# Mutating an antibody Fv against a DUF4258 protein

The target was a bacterial DUF4258 domain-containing protein: MTVKVHPHARERMRERGASENQVMKTVETGERFPAKFGRSGFRRNFVFDGVWRGKEYKTKQIEVYGVEEAANFIVISVVVKYF

The starting Fv, numbered sequentially along each chain: VH: EVQLVESGGGLVQPGGSLRLSCAASGFTLSAFSTNWVRQAPGKGLEWVGEIIRQTGIATTHYAESVKGRFTISRDDSKNSLYLQMNSLKTEDTAVYYCARLNLFSSLFPNDDLAKDPWGQGTTVTVSS VL: DIVMTQTPLSLSVTPGQPASISCKSSQSLLDPDIGNLLNWVLQKPGQSPQRLIYEVSNRDSGVPDRFSGSGSGTDFTLKISRVEAEDVGVYYCMQYLEPRTFGQGTKLEIK

The two are predicted to dock like this:
């Protein structure tokens, strides 16, 4: 299944600190779950050990939401959490 | 060329059952959101239901007016969509269309992937 | 259910004149992740429905540029800058945020 990123989701990835590589790895290897409005969700933790907006965190969790259409998984939303 | 062709319409009594078929050609049906839409005589379009793929499995949704009575299914080996209609009522009298209703046509430069083809429709008459 | 209300329900237009169709939804069609989920569908006399405009303002292939769509949130408009005889039919707006519903339709006729 080919992964495509919707233009709106790509803009939000930058704002929220998610790289394309992290999004792809989340879809490939993350925990899969059903989401609202027929969407599919994927969740994965990453080692961060860094600073985000002035605070230190050890873990970055990425949630990727998308739909399957035309034999693609289309990423429409990305949620990033720091711990 | 992408096409959808409905069949199986006919005359049926209230309380009866009927199964509609929709054969797809030129694209893989299971890769898209595929839908049933109906049009009662002299009336507008009414969405009936859909089958989509969510988390790798088929998921169906229905309009409240048909929930519990109608079932959508798909046979991937025949590239066909079905509508099983049970407990039919006179208000179910309509032309029934199958349609591909894409969410993201702007993301697919191939015109065939960007289209929302509709079938020609099949007529269901529920009458005593 | 999201209710879609079209106005007017009927239009009679002299060829070459503009036409405008309004579509209002009972709740915002703006998905925060993917934008406004609204299409326009045309059903010409004796034919199956066909998509005309997708994602508010994008014309389908082969649709003349005299057709334009606009709007956001709850208010959407389809405009035809110069109506031609081939434009006759019934125009529906369709929301596809949750699940899918159509407006009542606007019948366009030539005067």
């Amino acid at each position: 299944m080919t992964v495509k990123v919707h233009p709106h989701a790509r803009e939000r990835m930058r704002e929220r600190g998610a790289s394309e590589n992290q999004v792809m790895k989340t879809v490939e290897t993350g925990e899969r779950f059903p989401a609202k409005f027929g969407r599919s969700g994927f969740r994965r933790n990453f080692v961060f050990d860094g600073v985000w907006r002035g605070k230190e965190y050890k873990t970055k969790q990425i949630e990727v939401y998308g739909v399957e259409e035309a034999a693609n998984f289309i990423v429409i939303s990305v949620v990033v959490k720091y711990f | 060329e992408v096409q959808l062709v409905e069949s199986g319409g006919g005359l049926v009594q209230p309380g009866g059952s009927l199964r509609l078929s929709c054969a797809a050609s030129g694209f893989t049906l299971s890769a898209f959101s595929t839908n049933w839409v109906r049009q009662a005589p002299g009336k507008g379009l009414e969405w009936v239901g859909e089958i989509i793929r969510q988390t790798g499995i088929a998921t169906t949704h229905y309009a409240e007016s048909v929930k519990g009575r109608f079932t959508i299914s798909r046979d991937d080996s025949k590239n066909s969509l079905y509508l099983q209609m049970n407990s039919l009522k006179t208000e179910d009298t309509a032309v029934y269309y199958c349609a591909r209703l894409n969410l993201f046509s702007s993301l697919f430069p191939n015109d065939d992937l960007a289209k929302d083809p509709w079938g020609q429709g099949t007529t269901v008459t529920v009458s005593s | 259910d999201i209710v879609m209300t079209q106005t007017p329900l009927s239009l009679s237009v002299t060829p070459g004149q503009p036409a405008s169709i309004s579509c209002k939804s009972s709740q915002s069609l703006l998905d925060p992740d993917i934008g406004n989920l609204l299409n326009w569908v045309l059903q010409k006399p004796g034919q199956s429905p066909q998509r005309l405009i997708y994602e508010v303002s994008n014309r389908d292939s082969g649709v003349p540029d005299r057709f334009s769509g606009s709007g956001s949130g709850t208010d959407f408009t389809l405009k035809i800058s110069r109506v031609e005889a081939e434009d006759v039919g019934v125009y529906y707006c369709m929301q596809y945020l949750e699940p899918r519903t159509f407006g009542q339709g606007t019948k366009l006729e030539i005067k």

Every structure and outcome here was computed, not measured.

## Design 1: VL E98D

VL E98, in CDR-L3, rested against target F37. Introduced into the binder, E98D improved predicted affinity, and this design became the template for further mutation. The aspartate kept that contact, and VL L97 now joined it, perhaps because the shorter side chain left more room.

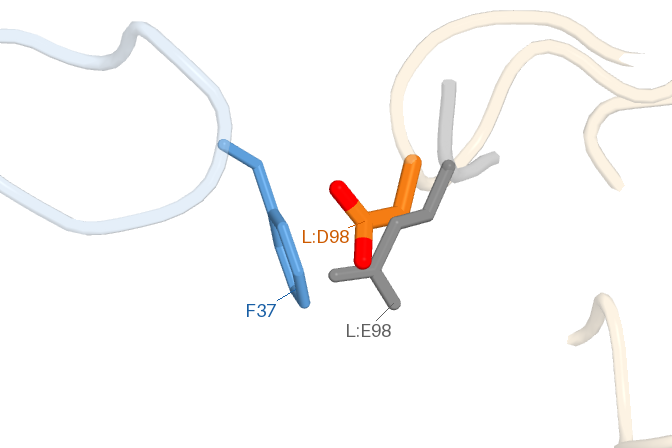
VL E98D beside target F37, with the old side chain gray, the new one orange and the target blue. Throughout, dashed lines are the polar contacts of just the one model drawn; a bond that most other predictions lack is treated as absent in the text.

## Design 2: VL D33L and VL L97V

VL D33, in CDR-L1, formed a salt bridge with target R12 and a hydrogen bond with S77; VL L97 touched target F37. Per the model, the pair probably lowered affinity, so the template stood. Leucine lost both polar interactions and valine scarcely reached F37. Either loss could have been responsible.

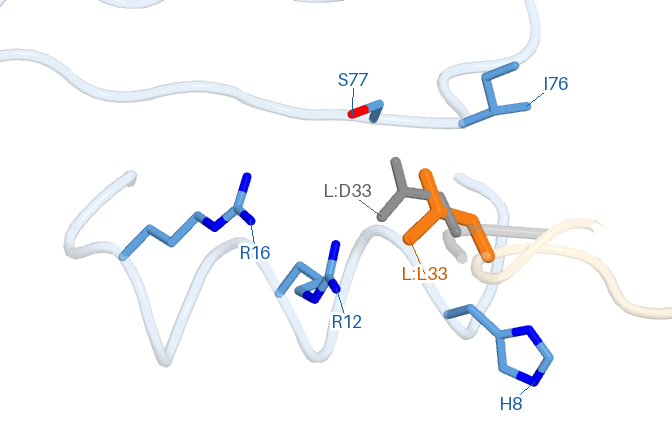
VL D33L with target H8, R12 and S77.

## Design 3: VH F108Y

VH F108, in CDR-H3, lay against target K4, A70, N72 and I74. Predicted affinity with F108Y was essentially unaltered, and the template kept phenylalanine. Tyrosine hydrogen-bonded to target E69 but left K4, N72 and I74, plausibly an even trade.

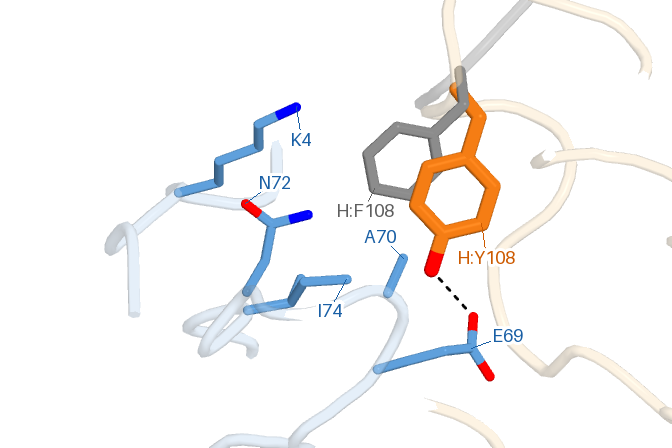
VH F108Y among target K4, E69, A70, N72 and I74.

## Design 4: VH R53H and VH L107K

VH R53, in CDR-H2, made a salt bridge with target E68, while VH L107, in CDR-H3, touched target I74. Engineered into the template, these mutations greatly loosened predicted binding and were dropped. The Fv could not be placed reliably. Mostly neutral histidine may have forfeited the salt bridge, and lysine may have suited the nonpolar contact poorly.

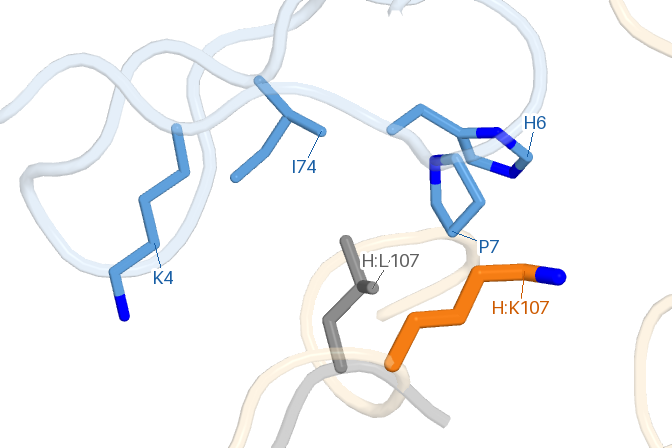
VH L107K with target K4, H6, P7 and I74.

## Design 5: VH R53K and VH F104R

VH R53 paired with target E68, and VH F104, in CDR-H3, covered target H6, V67, I74 and I76. The double change hurt predicted binding and was discarded. No trustworthy pose emerged. Since lysine preserved the charge, arginine on a largely hydrophobic patch was the likelier cause, though neither was tested alone.

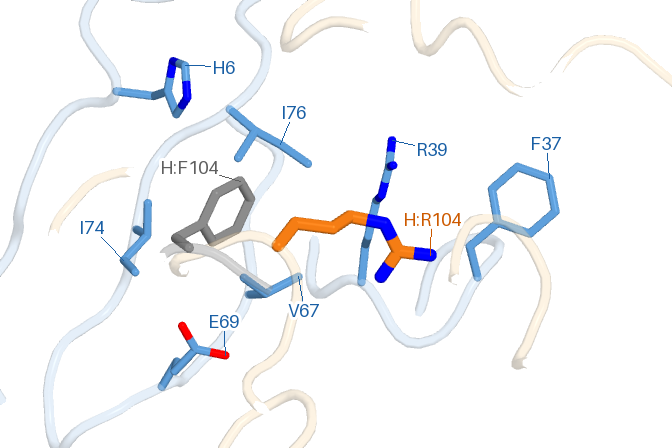
VH F104R, laid onto the template's pose, with target H6, V67, I74 and I76.

## Design 6: VH L103R and VH L107F

In CDR-H3, VH L103 touched target V67 and bonded to E69 through its own backbone; VH L107 met target I74. Together the mutations gave improved predicted affinity and entered the template.

Arginine kept those contacts and added a hydrogen bond to the target F37 backbone, while phenylalanine lay against target H6 and P7. Nearby, VH S105 gained hydrogen bonds to target E69. These gains apparently outweighed a few losses elsewhere, but the credit could not be divided.

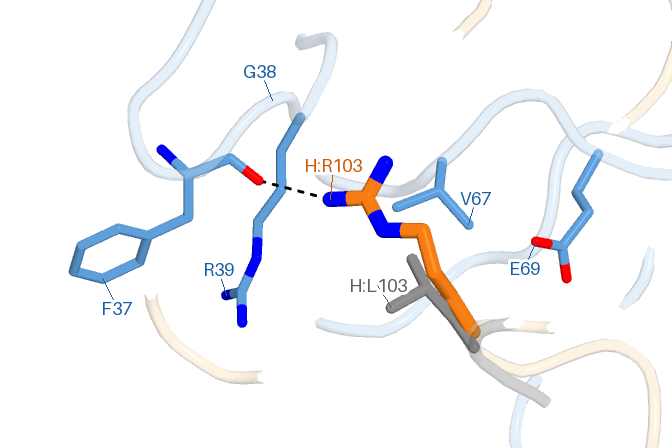
VH L103R with target F37, V67 and E69.

## Design 7: VH N102L and VH F104L

VH N102 only grazed target E69, while VH F104 occupied the hydrophobic patch. Per the model, the two leucines probably boosted affinity, and both were carried forward.

VH L102 now packed against target E69. VH L104 gave up target H6 but held V67, I74 and I76, and VH F107 gained target K4 and I74. CDR-H3 may have settled more snugly as a whole, although VH R103 lost its bond to target F37.

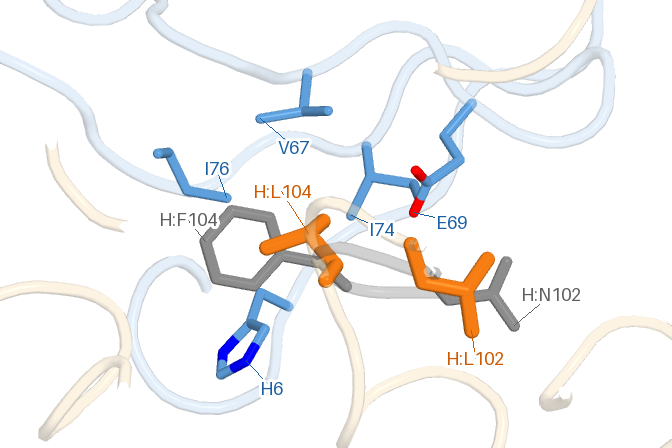
VH N102L and VH F104L with target V67, E69, I74 and I76.

## Design 8: VH S33D and VH Q54Y

VH S33, in CDR-H1, hardly reached target E69. VH Q54, in CDR-H2, fitted against target P34, G38 and R39, hydrogen-bonding to the A35 and R39 backbone. Predicted affinity for the pair was severely compromised, and the template stood. Without a dependable pose, repulsion between aspartate and E69, or crowding by tyrosine, remained conjecture.

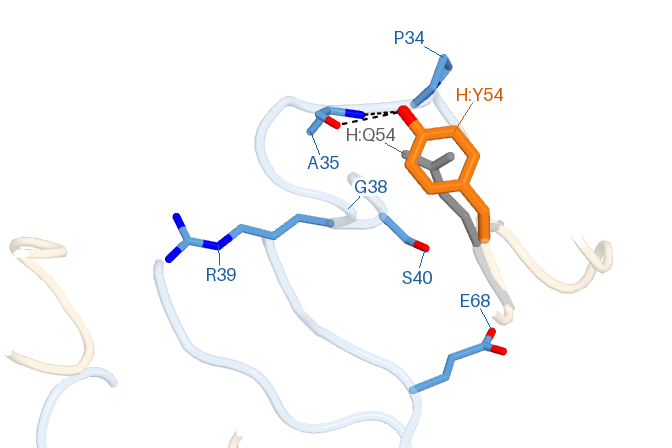
VH Q54Y with target P34, A35, G38 and R39.

## Design 9: VH R103W and VH L113E

VH R103 now hydrogen-bonded to the target G38 backbone and leaned on V67 and E69; VH L113, in CDR-H3, had no lasting target contact. Built into the template, the mutations loosened modelled binding and were rejected. Tryptophan lost the G38 bond and E69 packing, and VH L104 slipped off target I76. Those losses may explain the result, though the glutamate could have acted indirectly.

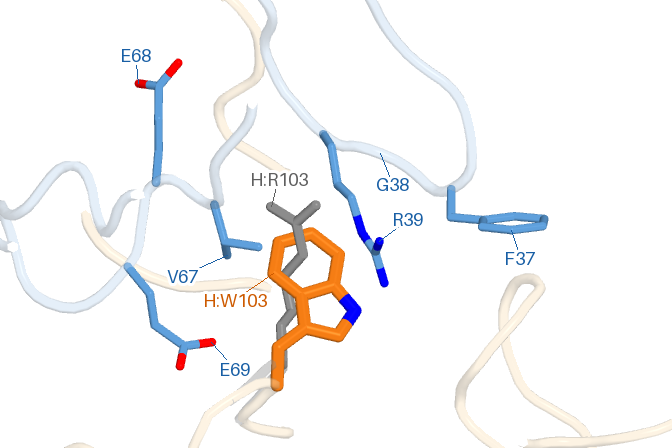
VH R103W with target G38, V67 and E69.

## Design 10: VH Q54R and VL D33Y

VH Q54 bonded to the target backbone at A35 and R39, and VL D33 to target R12 and S77. The change hurt predicted binding, leaving the template unchanged. Arginine kept the backbone bonds but stopped packing against R39. Tyrosine lost the R12 salt bridge and S77 hydrogen bond, as leucine had in design 2, suggesting that the carboxylate mattered.

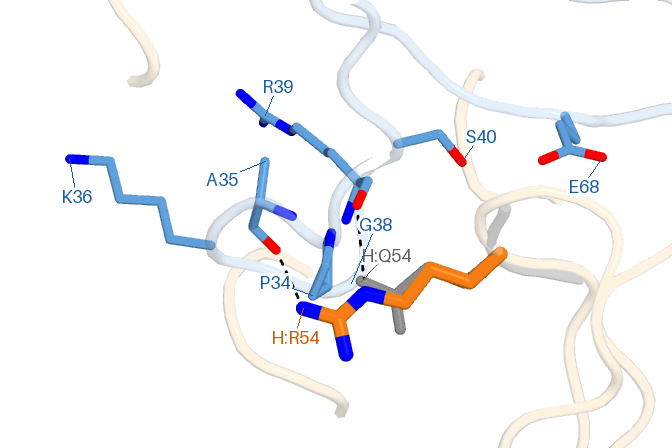
VH Q54R with target P34, A35, G38 and R39.

## Design 11: VH F108Y

In this template, VH F108 touched target E69, A70 and I74. With tyrosine introduced, predicted affinity was roughly conserved, and the mutation was not adopted. The ring kept its contacts and added a hydrogen bond to E69, perhaps offset by VH L102 leaving that residue and VH Q54 leaving target P34.

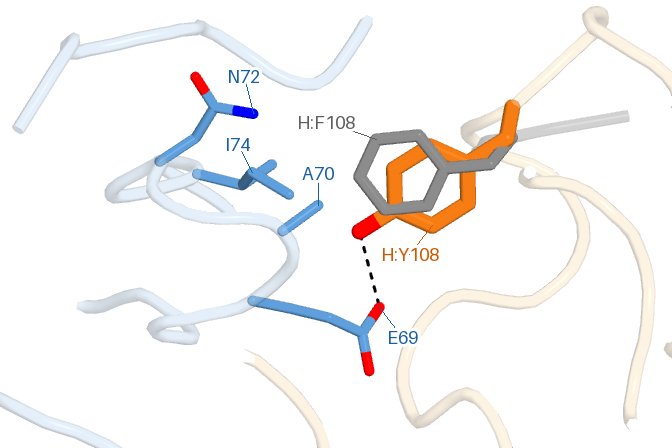
VH F108Y with target E69, A70 and I74.

## Design 12: VH F107L and VL D98E

VH F107 spanned target K4, H6 and I74, and VL D98 touched target F37. Per the model, restoring both starting residues probably lowered affinity, so the template stood. Leucine no longer reached K4, while glutamate still met F37. The aromatic ring's reach may have mattered, but design 1 had also favored aspartate at VL 98.

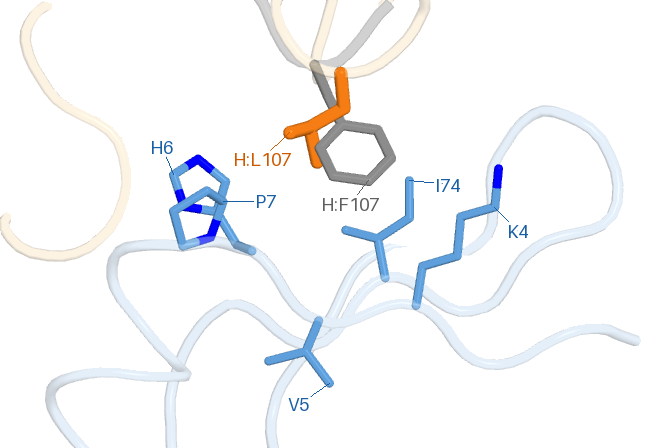
VH F107L with target K4, H6 and I74.

## Design 13: VH Q54W and VH L102K

VH Q54 held the target backbone at A35 and R39, and VH L102 lay against target E69. Computed affinity for this pair was badly compromised, and neither mutation was kept. The pose was too uncertain to read. Tryptophan, like tyrosine before it, may have been too bulky, and lysine near the acidic E69 evidently offered no rescue.

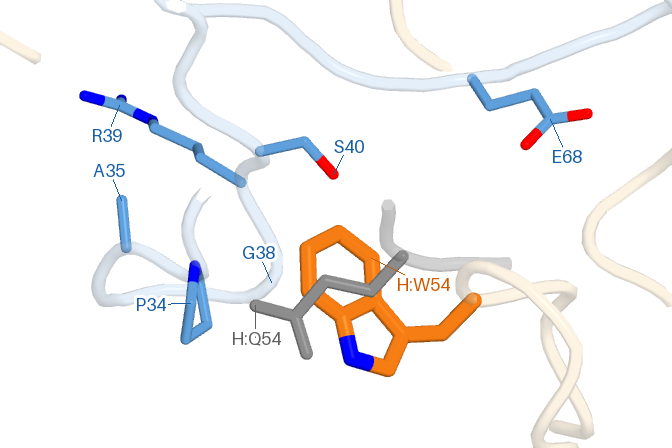
VH Q54W with target P34, A35, G38 and R39.

## Design 14: VH F32V

VH F32, in CDR-H1, rested on target A70. Engineered into the template, F32V sharply loosened predicted binding and was discarded. Valine still touched A70, and although VL D33 lost its hydrogen bond to target S77, the contacts did not explain so large an effect. The ring may have supported the Fv's own loops.

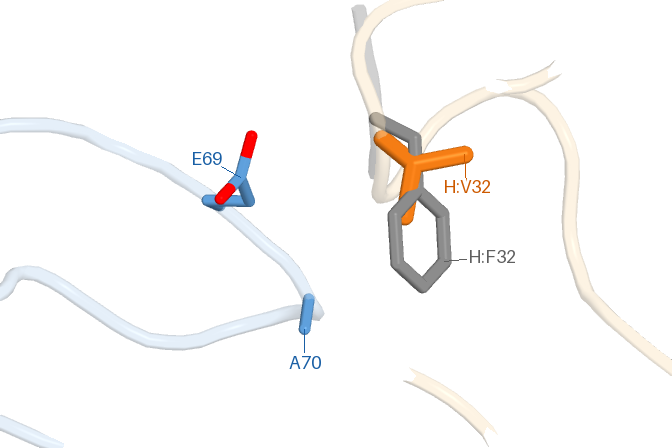
VH F32V with target E69 and A70.

## Design 15: VH L102M and VL L97G

VH L102 contacted target E69, and VL L97 target F37. The combined change hurt modelled binding and was not retained. Methionine stayed on E69, but glycine only brushed F37, VL D98 lost it altogether, and VH L104 left target I76. Uncovering F37 was a plausible cause, echoing design 2.

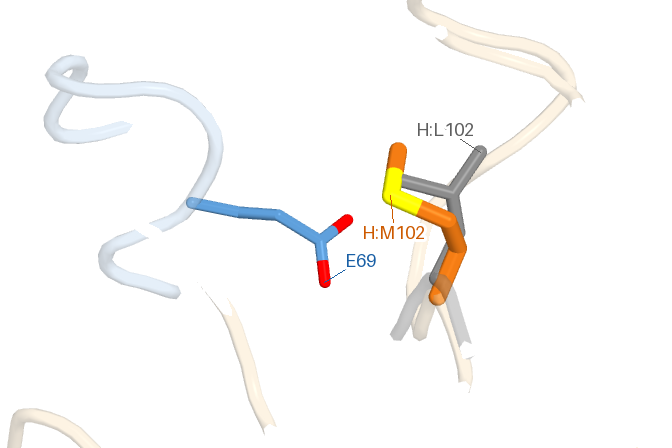
VH L102M beside target E69.

## The final template and what the predictions favored

Design 7 was the best overall, predicted to bind far better than the starting Fv. It carried VL E98D with VH N102L, L103R, F104L and L107F.

Its sequence: VH: EVQLVESGGGLVQPGGSLRLSCAASGFTLSAFSTNWVRQAPGKGLEWVGEIIRQTGIATTHYAESVKGRFTISRDDSKNSLYLQMNSLKTEDTAVYYCARLLRLSSFFPNDDLAKDPWGQGTTVTVSS VL: DIVMTQTPLSLSVTPGQPASISCKSSQSLLDPDIGNLLNWVLQKPGQSPQRLIYEVSNRDSGVPDRFSGSGSGTDFTLKISRVEAEDVGVYYCMQYLDPRTFGQGTKLEIK

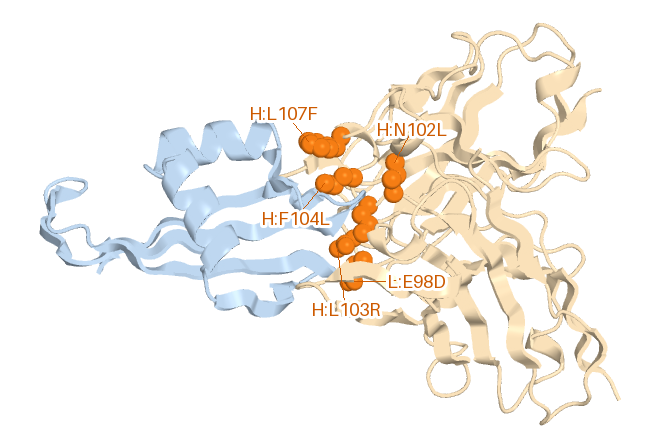
The final complex, with the target pale blue, the binder pale orange and the mutated side chains as orange spheres.

In CDR-H3, the predictions favored nonpolar side chains over target V67, I74 and I76: leucine at VH 104, phenylalanine at VH 107, and phenylalanine or tyrosine at VH 108. Alongside them, VH L102 and R103 packed against target E69, with arginine also reaching the target backbone.

Around that core, they favored an aromatic ring at VH 32, arginine at VH 53 opposite target E68, glutamine at VH 54 for backbone hydrogen bonds, aspartate at VL 33 for target R12 and S77, and VL L97 and D98 against target F37.

They argued against positive charge at VH 102, 104 or 107, bulky rings at VH 54, removing the VL 33 carboxylate, and shrinking VH 32 or VL 97. Only VL E98D, VH F108Y and VH F32V were tested alone, so the other preferences were inferred from paired mutations.